Student: The target is an N-acetyltransferase from Gammaproteobacteria: MIPTLKSNRIILRPYQQSDAKTVQKLAGQKIIAEMTANIPHPYLDGMAEDWISKHVQWFNDRETIVLAIELVDSGSLIGTISITQINGAAGNLGYWLGVPYWGKGYCTEAAALLIEYGFNEFDLDLIYARHLPENPASGKVMIKNGFTYKNDVLVGDRELKHYELPRSEWRKIK

The starting minibinder is: MKKLTEEEKAEVEAMKKELRKLREKYKNNPDGEYTEEQEKELRALARALYEKFPEEAIAGPGN

Modelled complex:
């Protein structure tokens, strides 16, 4: 069952179909696509609904964990955090926030929750993350969570900054 | 997720690359917004990708 995880300011929860319009509104902004590797743009009608409809199957198949980031105080949906491309004991941390919610530490806080779940409950040995060179703020989220830069990787025609966090290193900083 | 052949993976990457090229071409519009014609052009290409490779078009939550 897809988990719910909580901190002081945020709740990470399963998506619902009623979230789809907010996902399209927030994630469909041009700057989000420019700063991320994998968010579709233009963000077409039906895409968010279709994406949300896959989450349970992806979780049950141990391929992908996707959680909505919700503010405790307002109940507002503000973004997404995920571990994708799970293969054996490794998974790819990904996230985005709607533009109004940037610069407040929400991604760092959300990542800490999902990383702990990934190591302790999902039994991963390695979590990795990648960002576009033009989005160093994403790299700072990784560094604050204990990731280490390793190398660049080529994904399609784009070179991304690749960071890793082994379970053994995470346990040292916990 | 549906497995793709190597040829299908290459097609997906080519379509995504064309979308990125088109977005780059239009990034310096005066008001930061696409014109109606630019928006239609972008949506047509995005629609073609989505119709042919739906899971690939919606994949990835960011970074």
């Amino acid at each position: 069952m897809i988990p719910t995880l909580k901190s002081n300011r945020i709740i990470l929860r399963p998506y619902q179909q009623s979230d789809a319009k907010t996902v399209q509104k927030l994630a469909g902004q041009k700057i989000i696509a420019e700063m991320t590797a994998n968010i579709p743009h233009p963000y077409l009608d039906g895409m968010a609904e279709d994406w949300i409809s896959k989450h349970v199957q992806w979780f049950n198949d141990r391929e992908t964990i996707v959680l909505a980031i919700e503010l405790v105080d307002s109940g507002s949906l503000i973004g997404t955090i995920s571990i994708t491309q799970i293969n054996g004991a490794a998974g790819n941390l990904g996230y985005w926030l709607g533009v109004p919610y940037w610069g407040k530490g929400y991604c760092t806080e959300a990542a800490a929750l999902l990383i702990e779940y990934g190591f302790n409950e999902f039994d991963l040995d390695l979590i990795y993350a990648r960002h576009l060179p033009e989005n160093p703020a994403s790299g700072k989220v990784m560094i604050k969570n204990g990731f280490t830069y390793k190398n660049d990787v080529l994904v399609g025609d784009r070179e991304l900054k690749h960071y890793e966090l082994p379970r053994s290193e995470w346990r040292k900083i916990k | 997720m549906k497995k793709l052949t190597e040829e299908e993976k290459a097609e997906v990457e080519a379509m995504k690359k064309e979308l990125r090229k088109l977005r780059e071409k239009y990034k310096n519009n005066p008001d930061g917004e696409y014109t109606e014609e630019q928006e239609k052009e972008l949506r047509a290409l995005a629609r073609a990708l989505y119709e042919k490779f739906p899971e690939e078009a919606i994949a990835g939550p960011g970074n």

Tutor: Every structure and outcome here is a computed prediction, with nothing measured in the laboratory.

Student: What about tyrosine in place of the binder's Leu19, lysine in place of Arg23 and tyrosine in place of Arg43? Leu19 grazes target His41 and Pro42, Arg23 hydrogen-bonds to the His41 backbone, and Arg43 rests on target Pro42 and Leu44.

Tutor: Predicted binding is greatly reduced, with no reliable pose. All three edits border one target loop, which they may disturb together.

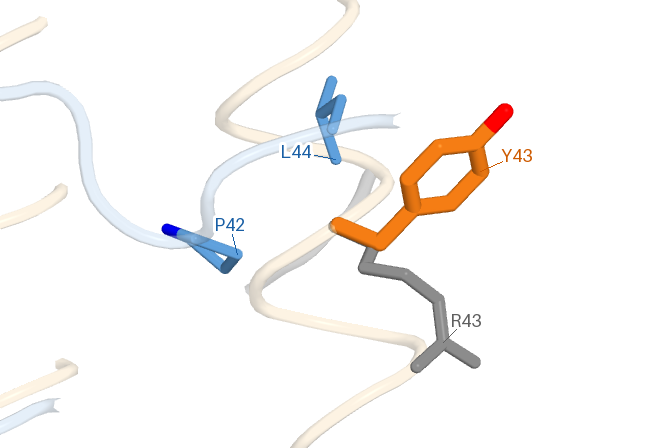
Tyrosine in place of Arg43, overlaid near target Pro42 and Leu44, with old side chains gray, new ones orange and target residues blue. In every panel, a dashed line is a polar contact in that particular model; the discussion ignores those that don't recur across predictions.

Student: And lysine in place of Tyr26, asparagine in place of Gly32 and serine in place of Tyr50? Tyr26 has no lasting contact, and Gly32 brushes target Lys30. Tyr50 lies against target Leu44 and Met47, hydrogen-bonding to Asp50 and the Gly46 backbone.

Tutor: This is predicted to be very damaging, and the placement becomes uncertain. Serine probably cannot replace the ring's packing and reach.

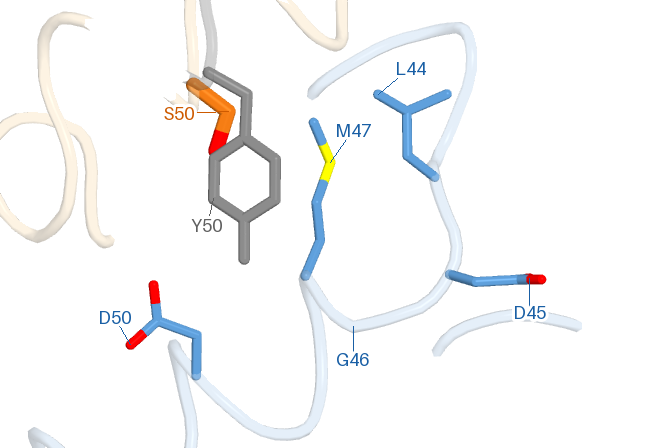
Serine in place of Tyr50, overlaid near target Leu44, Met47 and Asp50.

Student: Valine in place of Glu55, arginine in place of Pro61 and glutamine in place of Asn63? Glu55 forms a salt bridge with target Lys54. Pro61 contacts target Ser82, Thr84 and Gly94, while Asn63 hydrogen-bonds to the target backbone at Leu93, Tyr95 and Arg130.

Tutor: These are expected to hurt badly, leaving no dependable pose. Losing the salt bridge or putting a charge at 61 could be responsible.

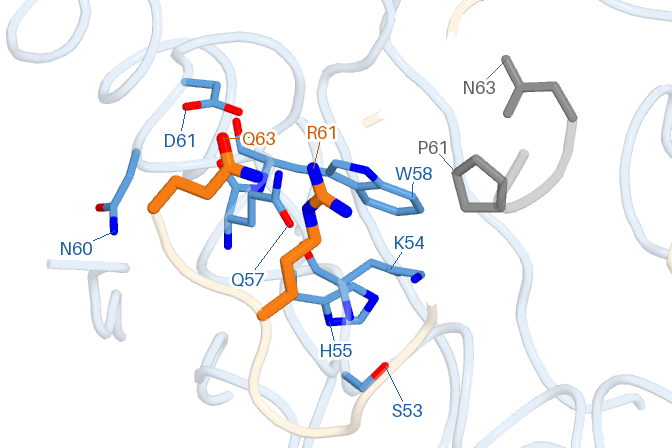
Arginine in place of Pro61 and glutamine in place of Asn63, overlaid near target Lys54 and Trp58.

Student: What of glutamate in place of Gly32, methionine in place of Tyr34 and glutamate in place of Pro61? The first two touch target Lys30, Gly32 only lightly, and Pro61 meets the target's strands.

Tutor: The variant is predicted to bind far more weakly, without a settled pose. Position 61 may dislike either charge, though neither edit is isolated.

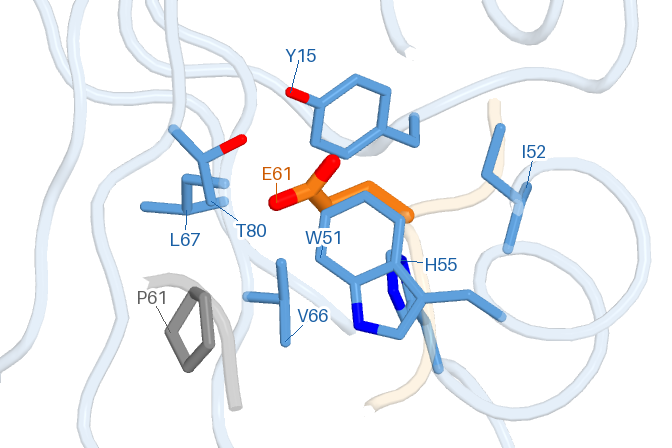
Glutamate in place of Pro61, overlaid near target Trp51, Ile52 and Val66.

Student: Threonine in place of Lys17, alanine in place of Arg43 and arginine in place of Glu55? The originals meet target Asp157, Pro42 with Leu44, and Lys54, respectively.

Tutor: They are predicted to diminish binding sharply, and no trustworthy pose emerges. Arg55 would plausibly repel target Lys54.

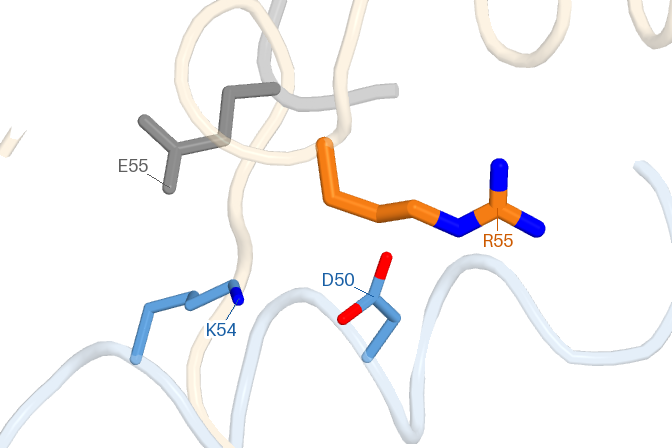
Arginine in place of Glu55, overlaid near target Asp50 and Lys54.

Student: Lysine in place of Glu13, tryptophan in place of Arg23 and glutamate in place of Ala57? Glu13 rests on target Gly156, Arg23 bonds to target His41, and Ala57 skims target Pro40.

Tutor: Predicted binding falls steeply, with no clear docking. A bulky ring or a new charge might fit poorly beside that target loop.

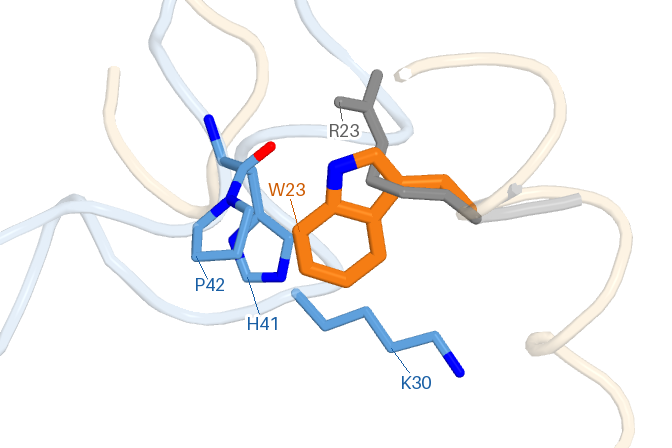
Tryptophan in place of Arg23, overlaid near target Lys30, His41 and Pro42.

Student: Valine in place of Ala46, leucine in place of Pro61 and glutamine in place of Asn63? Ala46 touches target Leu44, and the other two lie along the target's strands.

Tutor: This is predicted to be advantageous and becomes the running best. Val46 keeps the Leu44 contact, and Gln63 hydrogen-bonds to target Asn38. Leu61 nestles against target Val23, Ile39, Tyr43 and Trp51, its backbone bonding to Trp96. Burying leucine in this hydrophobic pocket probably helps, although the edits share the credit.

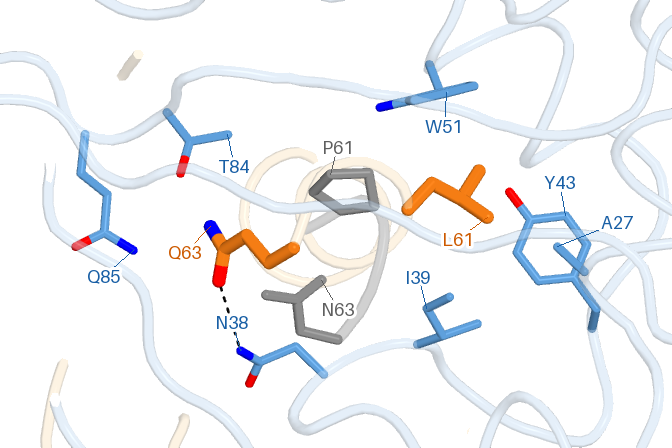
Leucine in place of Pro61 and glutamine in place of Asn63, with the old binder overlaid, near target Asn38, Tyr43 and Trp51.

Student: From there, glutamine in place of Leu19, glycine in place of Asp31 and glutamate in place of Arg43? Leu19 grazes target His41, Asp31 makes no regular contact, and Arg43 lies on target Pro42 and Leu44.

Tutor: Predicted binding is greatly improved, making this the running best. Glu43 keeps both contacts, Gln19 only brushes target Pro40, and Gly31 stays clear. Elsewhere, binder Glu39 gains a hydrogen bond to target His41, and Val46 reaches target Pro40. The helix may seat better, but the edited residues' own contacts explain little.

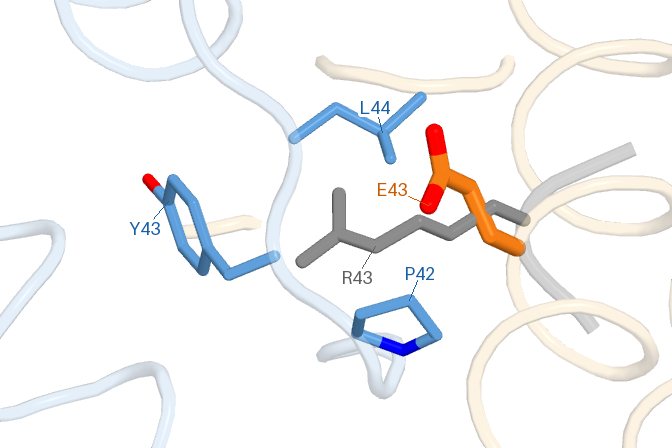
Glutamate in place of Arg43, beside target Pro42, Tyr43 and Leu44.

Student: Glutamine in place of Glu13, tryptophan in place of Lys17 and isoleucine in place of Gly32? Glu13 touches target Gly156 near the like-charged Asp157, Lys17 rests on that aspartate, and Gly32's backbone bonds to target Lys30.

Tutor: These are predicted to be tolerated, with no real gain, so the running best stands. The packing and backbone bond persist, suggesting little dependence on these side chains.

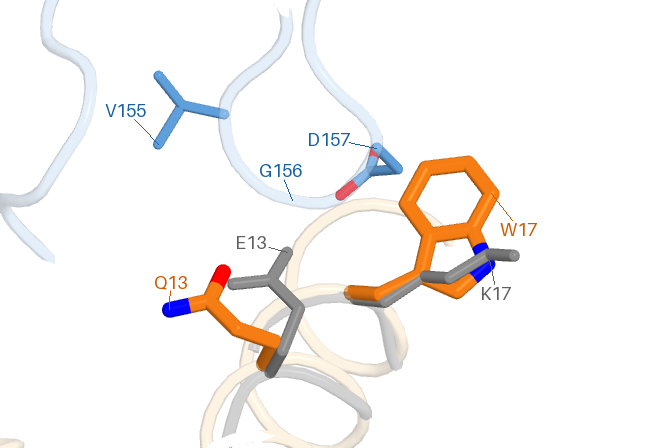
Glutamine in place of Glu13 and tryptophan in place of Lys17, beside target Gly156 and Asp157.

Student: Arginine in place of Met1, phenylalanine in place of Glu43 and phenylalanine in place of Gly60? Met1's backbone bonds to target Glu63, Glu43 covers target Pro42 and Leu44, and Gly60 skims target Asn38 and Ile39.

Tutor: They are expected to hurt severely, and the pose is unresolved. A ring at 60 may crowd the binder's tail.

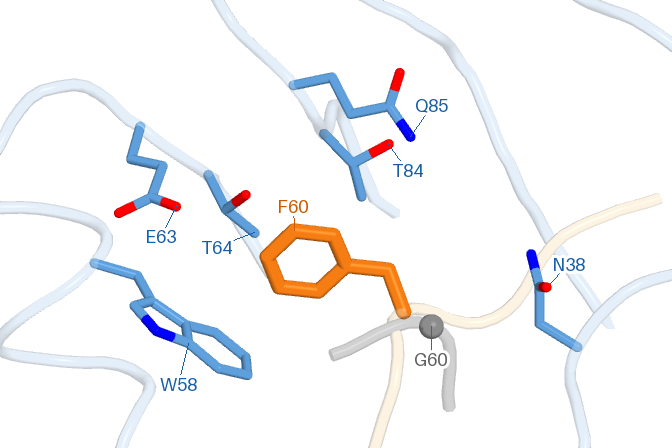
Phenylalanine in place of Gly60, near target Asn38, Trp58 and Thr84.

Student: Glutamine in place of Arg20, leucine in place of Glu55 and valine in place of Ala57? Arg20 pairs with target Asp157, Glu55 with target Lys54, and Ala57 grazes target Met47.

Tutor: Much weaker binding is predicted, with no convincing pose. Removing two salt bridges at once is a likely cause.

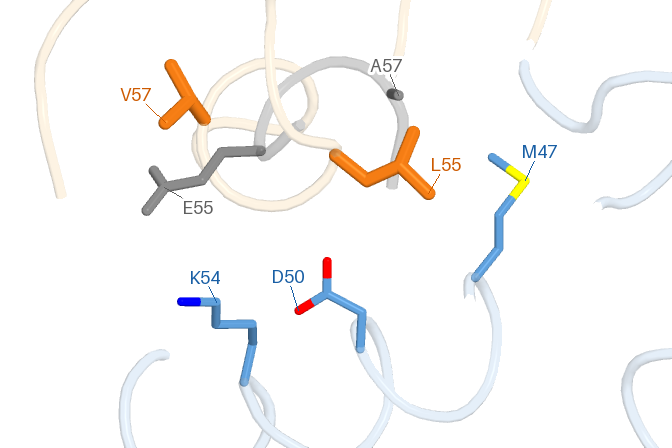
Leucine in place of Glu55 and valine in place of Ala57, overlaid near target Met47 and Lys54.

Student: Tyrosine in place of Glu39, glutamate in place of Leu49 and glycine in place of Pro54? Only Glu39 steadily touches the target, hydrogen-bonding to His41.

Tutor: Predicted binding is strongly reduced, and the binder shifts. Tyr39 lies on target Pro42, and binder Tyr50 loses target Leu44 and Gly46. New salt bridges to target Asp157 and Arg158 apparently cannot compensate. The other two edits may also destabilize the binder's fold.

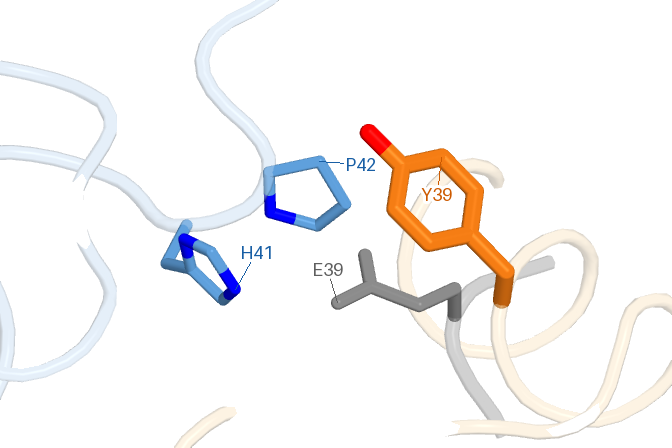
Tyrosine in place of Glu39, beside target His41 and Pro42.

Student: Glutamine in place of Glu39, phenylalanine in place of Tyr50 and asparagine in place of Ala57? Glu39 bonds to target His41, Tyr50 to target Gly46 and Asp50, and Ala57 brushes target Met47.

Tutor: The set is predicted to be highly damaging, with no secure placement. Phenylalanine keeps the ring but lacks the hydroxyl, so those hydrogen bonds may matter.

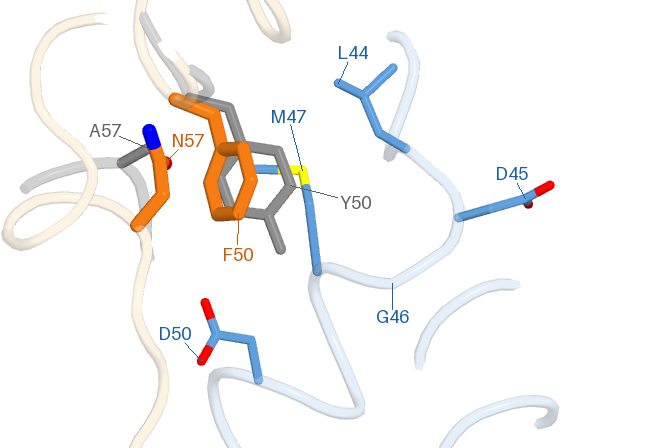
Phenylalanine in place of Tyr50 and asparagine in place of Ala57, overlaid near target Gly46, Met47 and Asp50.

Student: Threonine in place of Gly60, with tyrosine in place of both Leu61 and Gln63? Gly60 skims target Asn38. Leu61 now sits among target Pro40, Tyr43, Met47 and Trp51, and Gln63 hydrogen-bonds to target Ala37, Ser82, Thr84 and Gly94.

Tutor: This is predicted to bind more weakly. Thr60 presses on target Asn38 and Tyr61 keeps the pocket, but Tyr63 loses the Ser82 and Thr84 bonds. Binder Glu39 also releases target His41, so the added bulk may displace the helix.

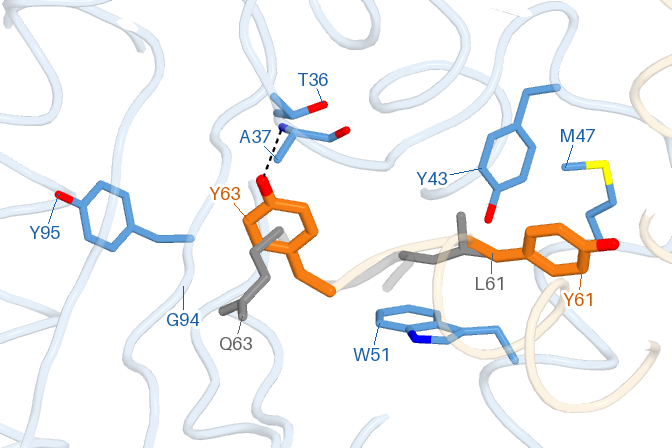
Tyrosine in place of Leu61 and Gln63, near target Ala37, Tyr43, Trp51 and Tyr95.

Student: Tryptophan in place of Tyr34, leucine in place of Glu39 and proline in place of Glu43? Tyr34 touches target Lys30 and His41, Glu39 bonds to that histidine, and Glu43 covers target Pro42 and Leu44.

Tutor: Predicted binding drops heavily, and no pose is credible. Leucine cannot keep the hydrogen bond, and proline probably disrupts the binder's second helix.

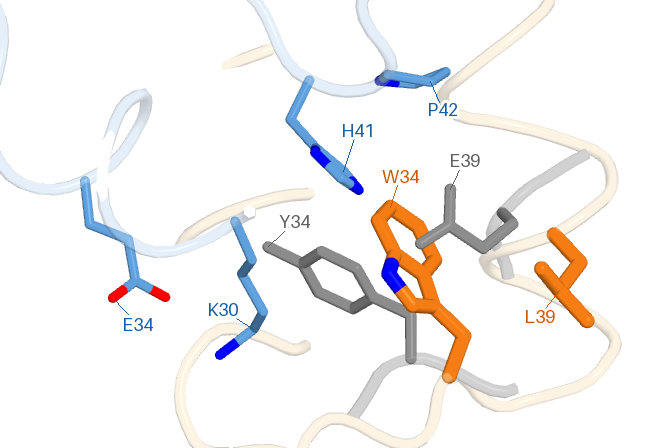
Tryptophan in place of Tyr34 and leucine in place of Glu39, overlaid near target Lys30 and His41.

Student: Leucine in place of Gln19, methionine in place of Leu61 and glutamate in place of Gln63? Gln19 grazes target Pro40, Leu61 fills the pocket, and Gln63 bonds to target Ala37, Ser82, Thr84 and Gly94.

Tutor: These are expected to hurt. Met61 retains leucine's contacts and Leu19 brushes target His41, while Glu63 bonds to target Asn38, Thr84 and Asn92. Binder Glu39 loses its bond to target His41, perhaps reflecting a poorer seat for the helix.

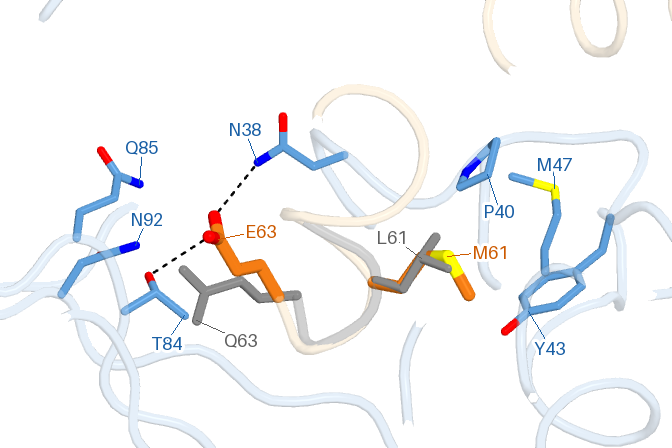
Methionine in place of Leu61 and glutamate in place of Gln63, near target Asn38, Tyr43 and Thr84.

Student: Arginine in place of Lys17, serine in place of Asn29 and lysine in place of Ala44? Only Lys17 has a steady partner, target Asp157.

Tutor: Predicted binding is essentially unchanged, and the running best stays. Arg17 keeps that contact and the others remain off the interface, which probably explains the tolerance.

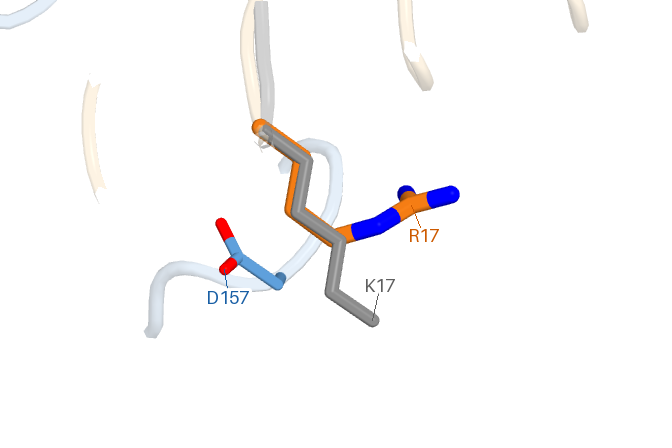
Arginine in place of Lys17, beside target Asp157.

Student: Tyrosine in place of Arg23, tryptophan in place of Tyr50 and isoleucine in place of Leu61? Arg23 now touches target Ala33, Tyr50 spans target Leu44 to Asp50, and Leu61 occupies the pocket.

Tutor: They are predicted to diminish binding greatly. Tyr23 bonds to the target's His41 backbone, and Trp50 keeps Asp50 but loses the Gly46 bond. Ile61 touches only target Trp51 and Thr84, so its earlier branching may suit the pocket poorly.

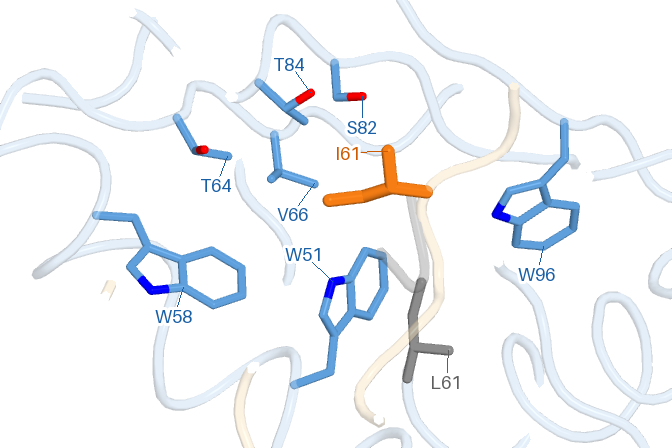
Isoleucine in place of Leu61, near target Trp51, Thr84 and Trp96.

Student: Which design comes out best overall?

Tutor: The one carrying Gln19, Gly31, Glu43, Val46, Leu61 and Gln63, which is predicted to bind far more tightly than the start: MKKLTEEEKAEVEAMKKEQRKLREKYKNNPGGEYTEEQEKELEALVRALYEKFPEEAIAGLGQ

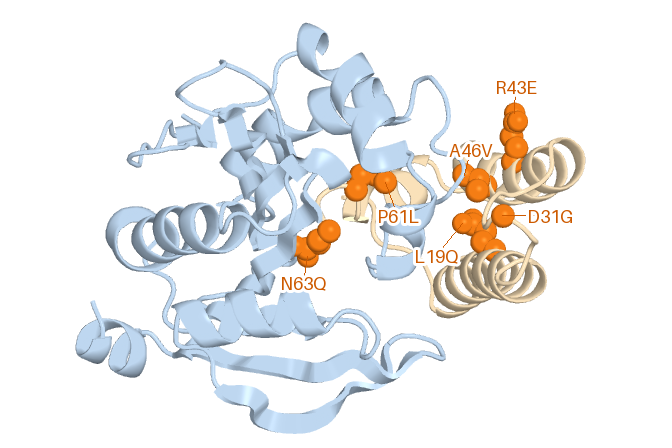
The final complex, with the target pale blue, the binder pale orange and changed side chains as orange spheres.

Student: So what does this target want from a binder?

Tutor: Since edits come in groups, each preference is an inference. The predictions favor leucine at binder position 61, among target Pro40, Tyr43, Met47 and Trp51, with Ile58 packing nearby. They favor glutamine at 63, bonding to the target's strands. Along the target's loop from Pro40 to Gly46, they favor Glu39 for hydrogen bonding, Glu43 and Val46 for packing, and Tyr50 for both. Binder Arg20 and Glu55 supply opposite charges for target Asp157 and Lys54.

Binder positions 13, 17, 29 and 44 look permissive. The predictions argue against charge at 61, bulk at 60, rings or proline at 43, and giving up the tyrosine at 50 or the glutamates at 39 and 55.